User: The target is the Bypass of forespore C C-terminal domain-containing protein from Clostridioides difficile, and the binder is a small helical protein.
Target sequence: MSEVQSTGDTDTKVDPAKFNKYTLETEDEFIVLYKYDKEGKKELVEKTDISIGALPKKVQDEIKKGIILNSEDEAYTRLEEFGS
Starting binder sequence: NRERQKKIKRALVFIKVALGQARIFYEMARNGEMSREEAIAEIRRKRDPLLELIREVLALAAKERDPEFKREALRIVEEVYRAFEEVWRAIRR

This is the structural model for those sequences.
Amino acid sequence: MSEVQSTGDTDTKVDPAKFNKYTLETEDEFIVLYKYDKEGKKELVEKTDISIGALPKKVQDEIKKGIILNSEDEAYTRLEEFGS
Amino acid sequence: NRERQKKIKRALVFIKVALGQARIFYEMARNGEMSREEAIAEIRRKRDPLLELIREVLALAAKERDPEFKREALRIVEEVYRAFEEVWRAIRR
């Protein structure tokens, strides 16, 4: 069995596509908004109370990989789409 | 104030999402994917956070100096709250 890291992403390979980007990812079954800096360091922007389990499986899989966004406004627009 | 408007915009997003998740639970109950009792519980769990977000928007909007921004924010709150309460009432019938 592999061990599960609590944060998951700060001490492993960070996809260069995330550098200087916002992402929607998961933490504890909820959607979380992160900001990656130019060096790939992940900073928490906001934990939401949006339950990933209430979303279509395809969307759940996308969020688990990380949805990459160019701005905070794009992130909130994407979150709004989950409610429609 | 840019920071106030940013907080209002954020709150409005989550207000809309709360409605969307309530509708999902409602449809799951209608489709037999979730019991009616479970859907009531899930929608109830979304209701309190929704009310807190609405209170935040109302408090911030009271300080808002841009009348068009204020009017639009309050319009959204009213529409979403009305729609949410409709879902809440419908699932309890």
């Amino acid at each position: 069995m592999s061990e599960v890291q609590s944060t998951g992403d700060t001490d492993t390979k960070v996809d260069p596509a995330k550098f200087n980007k916002y992402t929607l990812e998961t933490e504890d079954e909820f959607i979380v908004l992160y900001k990656y800096d130019k060096e790939g360091k992940k900073e928490l922007v906001e934990k939401t109370d949006i339950s990933i389990g209430a979303l279509p499986k395809k969307v759940q899989d996308e969020i688990k990989k990380g949805i990459i966004l160019n701005s905070e406004d794009e992130a909130y627009t994407r979150l709004e789409e989950f409610g429609s | 104030n840019r920071e106030r408007q940013k907080k209002i915009k954020r709150a409005l997003v989550f207000i809309k999402v709360a409605l969307g998740q309530a509708r999902i639970f409602y449809e799951m109950a209608r489709n037999g994917e979730m019991s009616r009792e479970e859907a009531i519980a899930e929608i109830r769990r979304k209701r309190d956070p929704l009310l807190e977000l609405i209170r935040e928007v109302l408090a911030l909007a009271a300080k808002e100096r841009d009348p068009e921004f204020k009017r639009e924010a309050l319009r959204i709150v009213e529409e979403v709250y009305r729609a949410f309460e409709e879902v809440w009432r419908a699932i309890r019938r």
Every structure here, and every verdict of better or worse binding, is a computer prediction that no experiment has tested. The first variant carries Val13Ala, on the binder's first helix. What happens?

Model: Val13 packs against the target's Tyr76, Leu79 and Glu80. The variant ranks worse than the starting design, which remains the incumbent. Its pose is too uncertain to read contacts from. Alanine's smaller side chain probably offers too little nonpolar surface here.

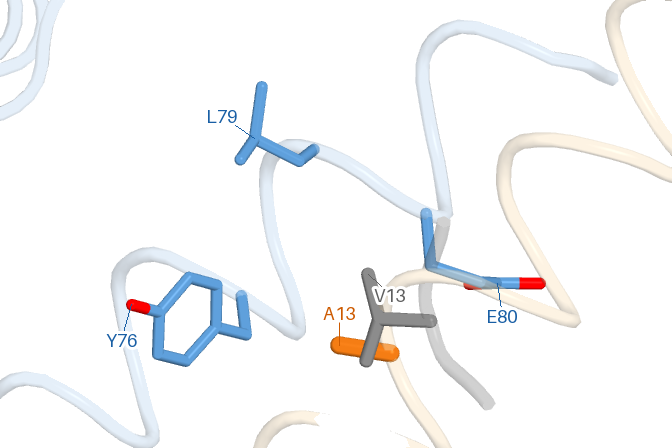
Close-up of Val13Ala, with the old side chain gray, the new one orange, and the target's Tyr76, Leu79 and Glu80 blue. These views use one predicted model apiece and draw its polar contacts as dashes; a bond that most other predictions lack is treated as absent in the text.

User: Next is Arg10Lys, one helical turn or so earlier. Does it matter which positive residue sits there?

Model: Arg10 forms a salt bridge with the target's Glu46 and packs on its Tyr76. The swap leaves the predicted ranking about level, so the incumbent stays. Lys10 keeps both contacts, plausibly because it carries the same positive charge.

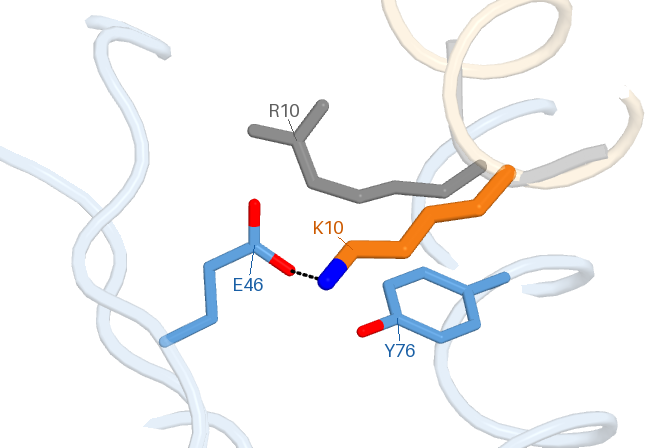
Close-up of Arg10Lys beside the target's Glu46 and Tyr76.

User: On the second helix, what does Lys46Thr do?

Model: The side chain of Lys46 hydrogen-bonds to the backbone of the target's Asp49. With threonine the variant ranks worse, and the incumbent is kept. No reliable pose emerges, so the new contacts are unknown. Threonine is shorter and uncharged, and may simply fail to reach.

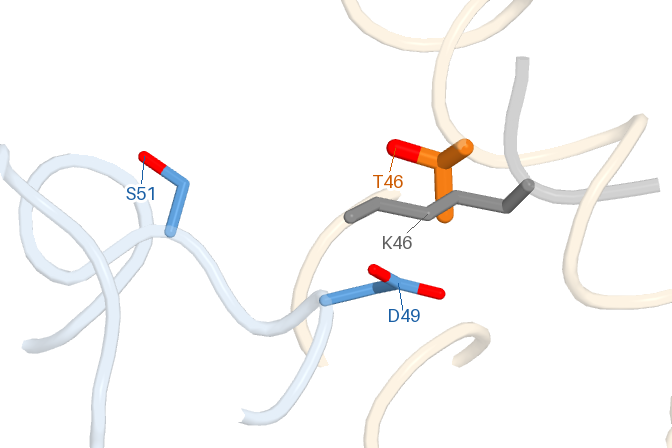
Close-up of Lys46Thr near the target's Asp49 and Ser51.

User: And Gln21Val, back on the first helix?

Model: Gln21 packs on the target's Ile50, and its side chain hydrogen-bonds to the backbone of Ser51. There is a predicted loss, and the incumbent stands. The modelled placement is again unsure, but valine's side chain cannot form hydrogen bonds, which is a likely part of the cost.

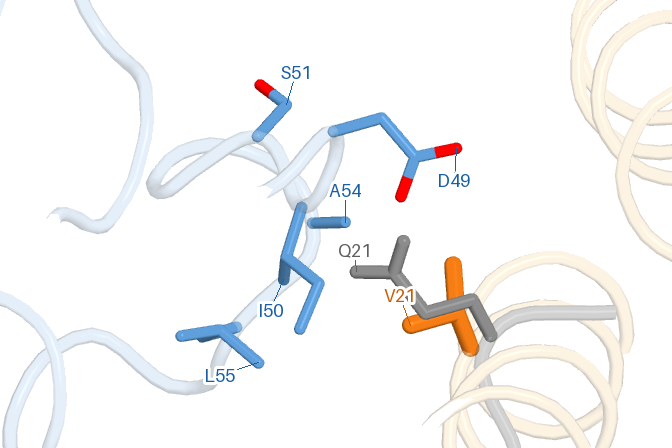
Close-up of Gln21Val among the target's Asp49, Ile50, Ser51, Ala54 and Leu55.

User: Now Lys46Tyr. Tyrosine is large and can hydrogen-bond, so could it replace the lysine?

Model: The contact at stake is the same one, to the backbone of the target's Asp49. This variant ranks far worse, so the incumbent remains. Its pose can't be trusted either, so the contacts don't show why. Like threonine, tyrosine lacks lysine's positive charge, which may be what this spot misses.

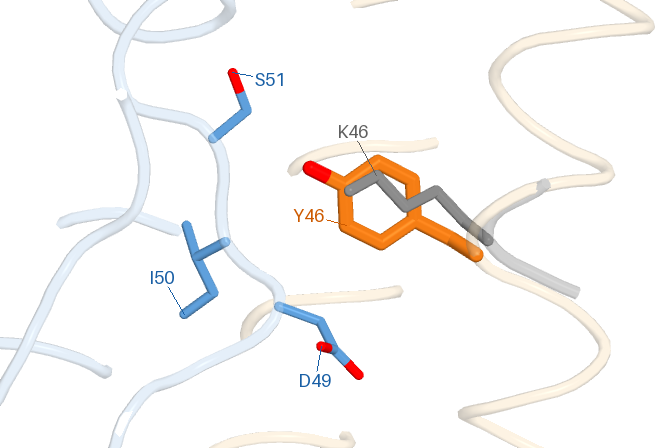
Close-up of Lys46Tyr with the target's Asp49, Ile50 and Ser51.

User: Nearby on the second helix, how does Pro49Val fare?

Model: Pro49 only just reaches the target's Asp49. The mutation ranks far better and becomes the new incumbent. Val49 now packs on Asp49, while Val13 loses its packing on the target's Tyr76. One modest contact hardly explains so large a gain. Proline often fits poorly within a helix, so relieving that may help, though this is an inference.

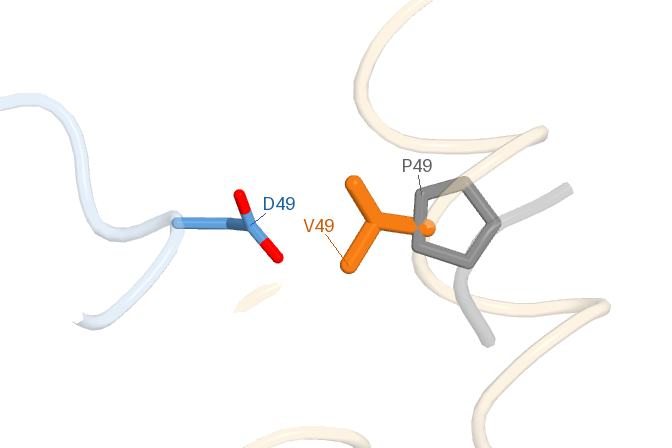
Close-up of Pro49Val beside the target's Asp49.

User: On that incumbent, a variant combines Arg10Lys with Ile24Leu. What is the result?

Model: Here Arg10 packs on the target's Tyr76 and Ile24 on its Ala54. The pair ranks far worse, and the incumbent holds. Yet Lys10 packs on Tyr76 and adds a salt bridge with Glu46, and Leu24 still packs on Ala54. The only contact lost is Gln21's packing on the target's Ser51. The contacts don't explain the size of the drop. Arg10Lys alone was neutral, but on an earlier design, so Ile24Leu can't be blamed with certainty.

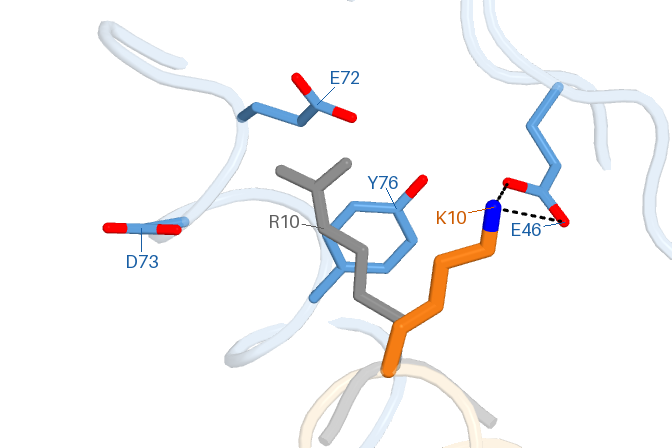
Close-up of Arg10Lys with the target's Glu46, Glu72, Asp73 and Tyr76.

User: Another pair: Phe14Ala with Val17Ile, both on the first helix.

Model: Phe14 packs on the target's Glu46, Thr48, Ile50, Tyr76 and Leu79, and Val17 on its Ile50 and Gly83. Together the mutations bring a large predicted loss, so the incumbent is unchanged. No dependable pose results. Cutting Phe14 down to alanine removes much nonpolar surface, a plausible cause, but the two effects can't be separated.

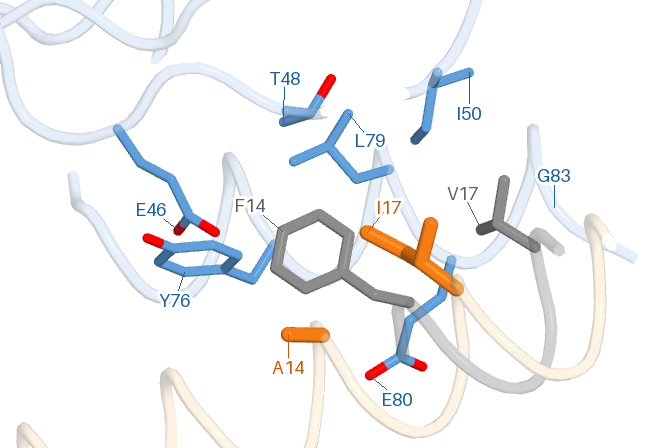
Close-up of Phe14Ala and Val17Ile near the target's Glu46, Thr48, Ile50, Tyr76, Leu79, Glu80 and Gly83.

User: What about a milder change at that position, Phe14Leu by itself?

Model: The same five target residues are at stake. This variant ranks better and takes over as the incumbent, even though Leu14 packs only on the target's Tyr76. Elsewhere, Arg10 gains a salt bridge with the target's Asp73, and Val13 again packs on Tyr76. Perhaps the smaller nonpolar side chain leaves its neighbors room to settle.

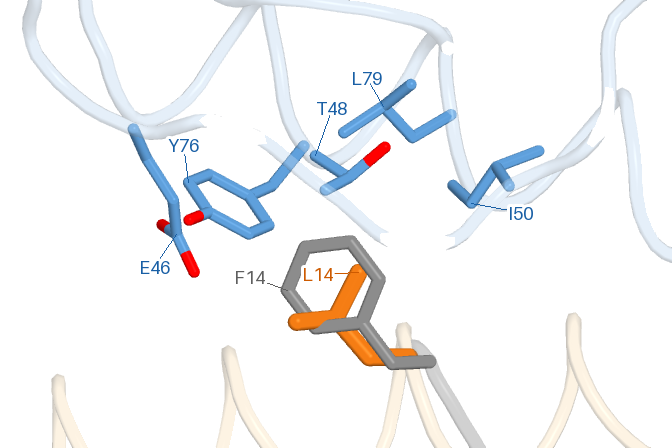
Close-up of Phe14Leu with the target's Glu46, Thr48, Ile50, Tyr76 and Leu79.

User: Val13His then puts a polar ring at position 13. Does it pay?

Model: Val13 packs on the target's Tyr76, Leu79 and Glu80. The histidine variant ranks worse, leaving the incumbent in place. His13 hydrogen-bonds to the target's Asp73 and Glu80 and packs on Tyr76 and Glu80, but the whole pose shifts. Lys6 gains a salt bridge with the target's Glu72, while Arg10 loses its own with Asp73 and Lys16 its own with Glu80. The new polar contacts may not repay the lost nonpolar one with Leu79.

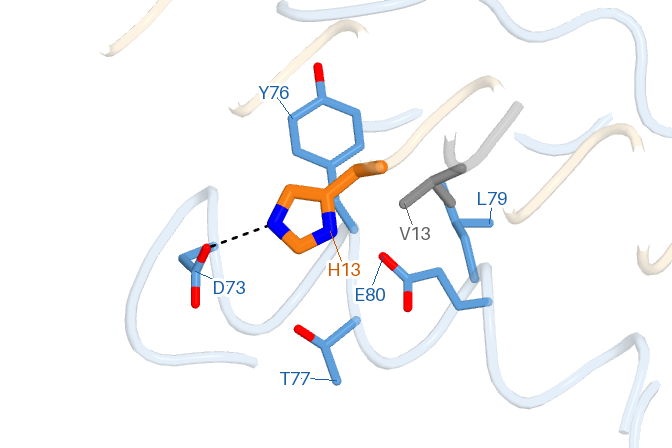
Close-up of Val13His beside the target's Asp73, Tyr76, Thr77, Leu79 and Glu80.

User: Val13Thr and Val17His come together. How do they do?

Model: Val13 has the contacts just described; Val17 packs on the target's Ile50 and Gly83. The double variant ranks far lower, and the incumbent survives. Thr13 keeps every contact of the valine. His17 packs on the target's Ile50, Leu79 and Phe82, with a side-chain hydrogen bond to the backbone of Leu79. More contacts, then, but a worse prediction. Placing polar groups where valines sat may be costly, though neither mutation is isolated.

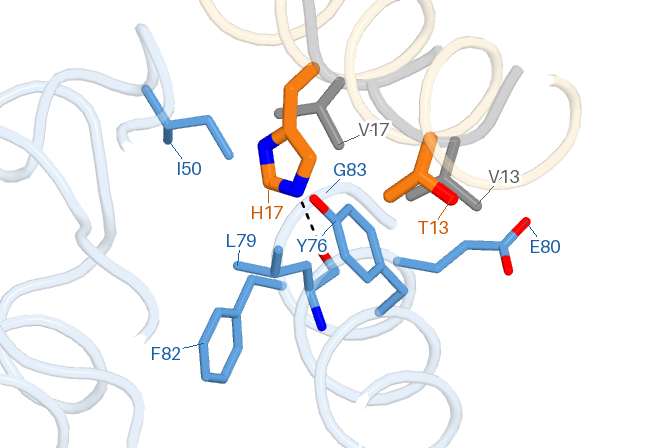
Close-up of Val13Thr and Val17His with the target's Ile50, Tyr76, Leu79, Glu80, Phe82 and Gly83.

User: Arg10Tyr gives up the positive charge at position 10. What follows?

Model: By now Arg10 packs on the target's Glu72 and Tyr76 and forms salt bridges with Glu72 and Asp73. Tyrosine ranks better and becomes the incumbent. Tyr10 packs on the target's Glu72, Asp73 and Tyr76, and its side chain hydrogen-bonds to both the side chain and backbone of Asp73. Lys6 also gains a salt bridge with Glu72, though Gln21 loses its packing on Ala54. Tyrosine offers an aromatic ring and a hydroxyl at once, which seems to suit this mix of Tyr76 and acidic residues.

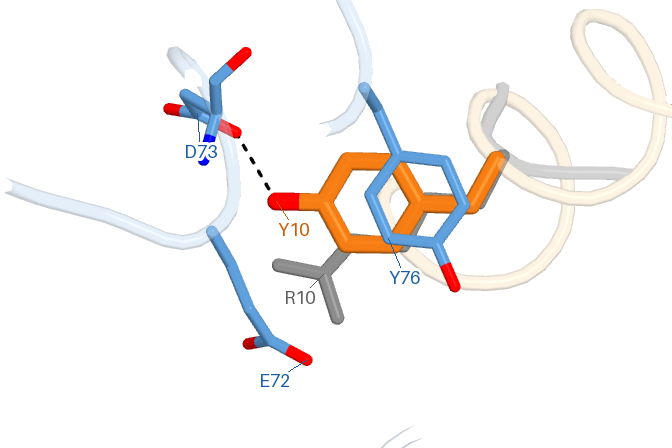
Close-up of Arg10Tyr against the target's Glu72, Asp73 and Tyr76.

User: Lys6Arg is paired with Leu14Phe, restoring the original phenylalanine. Where does that land?

Model: Lys6 holds a salt bridge with the target's Glu72, and Leu14 packs on its Tyr76. The pair ranks far worse, so the incumbent is retained. Phe14 regains packing on the target's Glu46, Thr48, Ile50, Tyr76 and Leu79, but Arg6 has no lasting contact. Tyr10 loses its packing on Asp73 and its bond to that residue's backbone, and Val13 comes off Tyr76. The bulkier phenylalanine may crowd its neighbors, but Lys6Arg could share the blame.

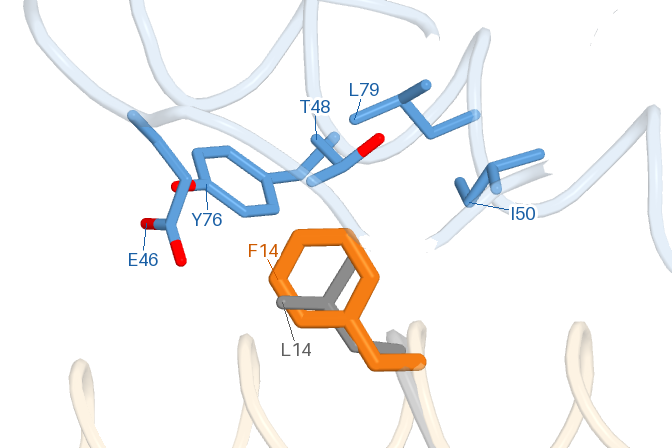
Close-up of Leu14Phe near the target's Glu46, Thr48, Ile50, Tyr76 and Leu79.

User: Does Gln21Arg, longer and charged, work at position 21?

Model: Gln21 packs on the target's Ile50 and Ser51 and hydrogen-bonds to the backbone of Ser51. Arginine ranks worse; the incumbent stays. Arg21 turns instead to Ala54 and the backbone of Phe82. Lys46 gains a salt bridge with the target's Asp49, but Tyr10, Val13 and Ile24 each lose a packing contact. The larger, charged side chain probably disturbs a close fit.

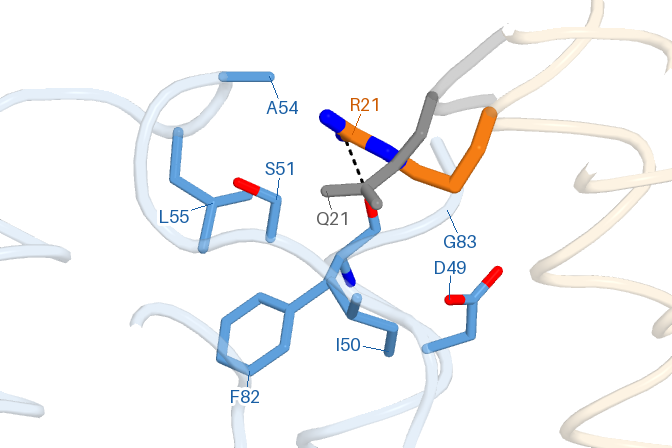
Close-up of Gln21Arg with the target's Asp49, Ile50, Ser51, Ala54, Leu55, Phe82 and Gly83.

User: What about Tyr10Phe with Lys46Asn?

Model: Tyr10 has the Glu72, Asp73 and Tyr76 contacts described above, and Lys46 hydrogen-bonds to the target's Ser51 and the backbone of Asp49. A large predicted loss follows, and the incumbent is untouched. The pose is too unsettled to interpret. Phenylalanine lacks the hydroxyl, and asparagine is shorter and uncharged; either could hurt, and the test can't say which.

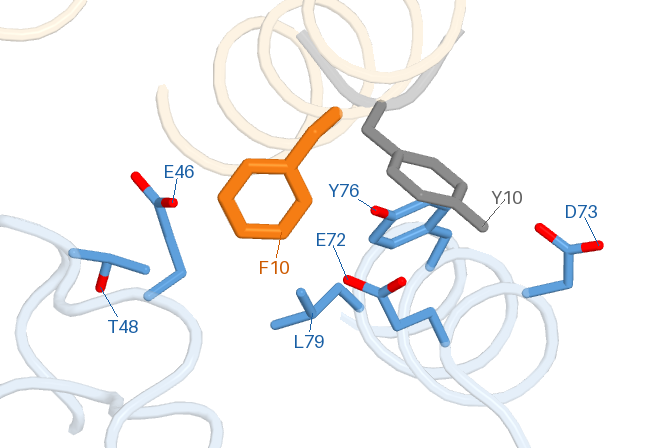
Close-up of Tyr10Phe among the target's Glu46, Thr48, Glu72, Asp73, Tyr76 and Leu79.

User: Tyr10Ile, alone, removes both ring and hydroxyl. How does it rank?

Model: The same tyrosine contacts are at risk. It ranks far worse, and the incumbent stands. Ile10 packs only on the target's Tyr76, while Val13 and Leu14 both lose their packing on that residue. Gln21 regains Ala54. Without a hydroxyl, isoleucine cannot bond to Asp73, a likely part of the loss.

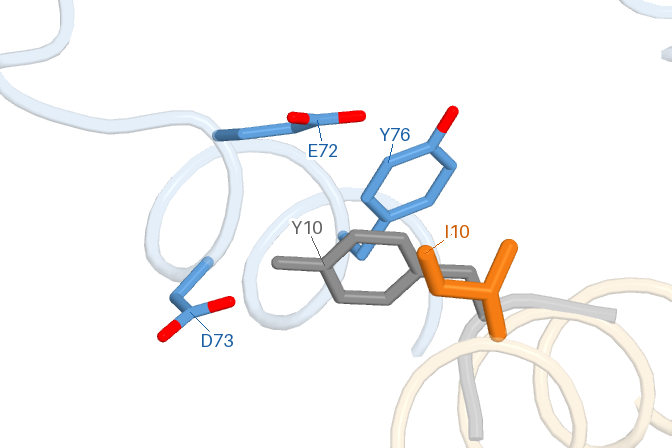
Close-up of Tyr10Ile with the target's Glu72, Asp73 and Tyr76.

User: Gln21Thr keeps a polar side chain but shortens it. Is that enough?

Model: Gln21's contacts are with the target's Ile50 and Ser51, including the latter's backbone. The variant falls far below the incumbent, which is kept. Thr21 comes only marginally near the target's Gly83. Tyr10 loses its packing on Asp73 and its bond to that backbone, and Lys46 loses Ser51. Threonine is probably too short to replace glutamine.

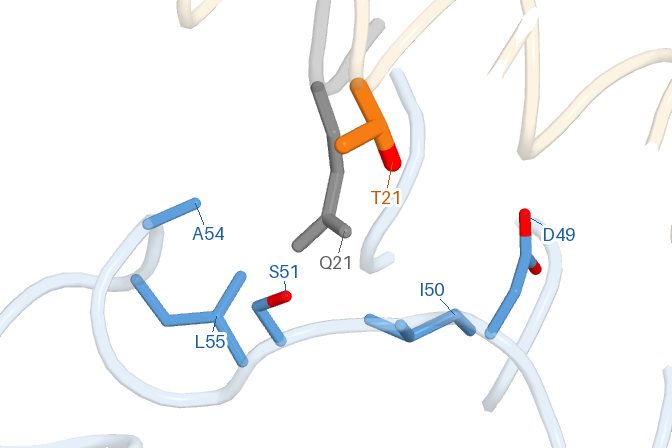
Close-up of Gln21Thr near the target's Asp49, Ile50, Ser51, Ala54 and Leu55.

User: Val13Ile and Val49Ser arrive together. What do they do?

Model: Val13 packs on the target's Tyr76, Leu79 and Glu80, and Val49 on its Asp49. The double variant ranks better and is the new incumbent. Ile13 packs on Tyr76 and Glu80 but not Leu79; Ser49 packs on Asp49 and hydrogen-bonds to it. Val17 gains Glu80 and Gln21 gains Ala54. Serine's hydroxyl suits an acidic partner, but the gain can't be assigned to either mutation.

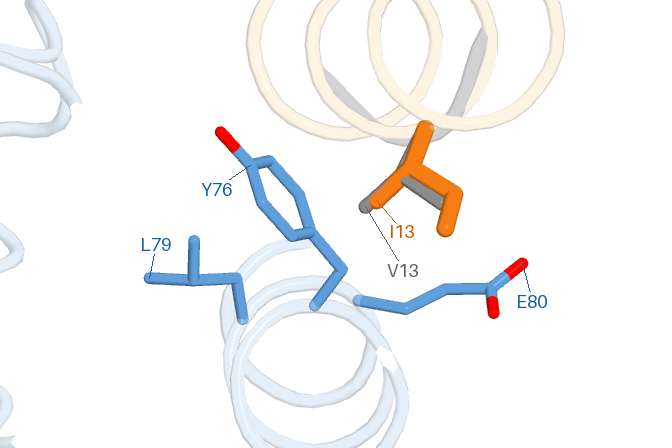
Close-up of Val13Ile beside the target's Tyr76, Leu79 and Glu80.

User: And Lys9Ala, on the first helix?

Model: Lys9 forms a salt bridge with the target's Asp73. Removing it makes no real difference to the ranking, so the incumbent stays. Ala9 has no steady contact with the target. Tyr10 also engages Asp73 in the incumbent, which may make the lysine's contribution expendable.

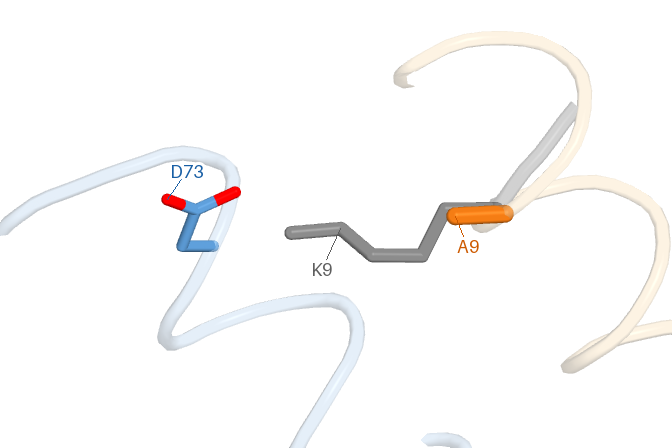
Close-up of Lys9Ala near the target's Asp73.

User: Which design stands at the end?

Model: The one carrying Arg10Tyr, Val13Ile, Phe14Leu and Pro49Ser, which is predicted to bind far better than the starting design.
Final binder sequence: NRERQKKIKYALILIKVALGQARIFYEMARNGEMSREEAIAEIRRKRDSLLELIREVLALAAKERDPEFKREALRIVEEVYRAFEEVWRAIRR

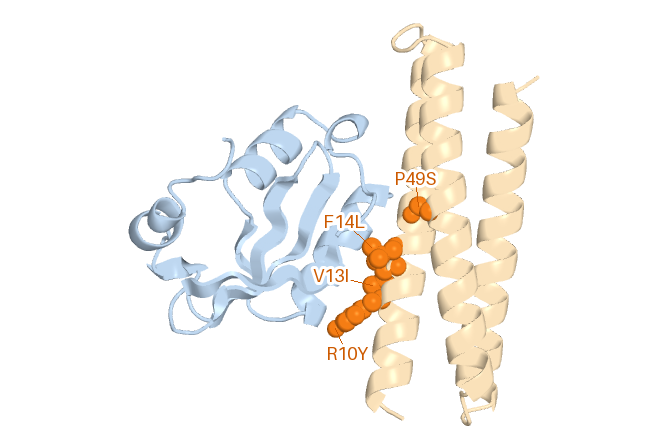
The whole final complex, with the target pale blue, the binder pale orange, and the side chains that differ from the start as orange spheres.

User: So what does this target want from a binder?

Model: The predictions favor a first helix with a mostly nonpolar stripe, flanked by side chains that can hydrogen-bond. Position 10 favors tyrosine, with its ring by the target's Tyr76 and its hydroxyl at Asp73; isoleucine does badly there. Position 13 favors a medium-sized nonpolar residue: alanine and histidine both rank worse, while isoleucine appears only in a winning pair. Position 14 favors leucine over phenylalanine, and alanine looks risky, though it was tested only in a pair. Valine at 17 is best kept, with the same caution.

Gln21 looks hard to replace, since valine, arginine and threonine all lose. Lys46 should stay long and positively charged to reach the target's Asp49 and Ser51. At position 49, avoid proline; valine brings a large gain, and serine is at least compatible with a further one. Lys9 appears optional. Above all, more contacts don't guarantee a better prediction: Phe14 touches more of the target than Leu14, yet leucine ranks higher.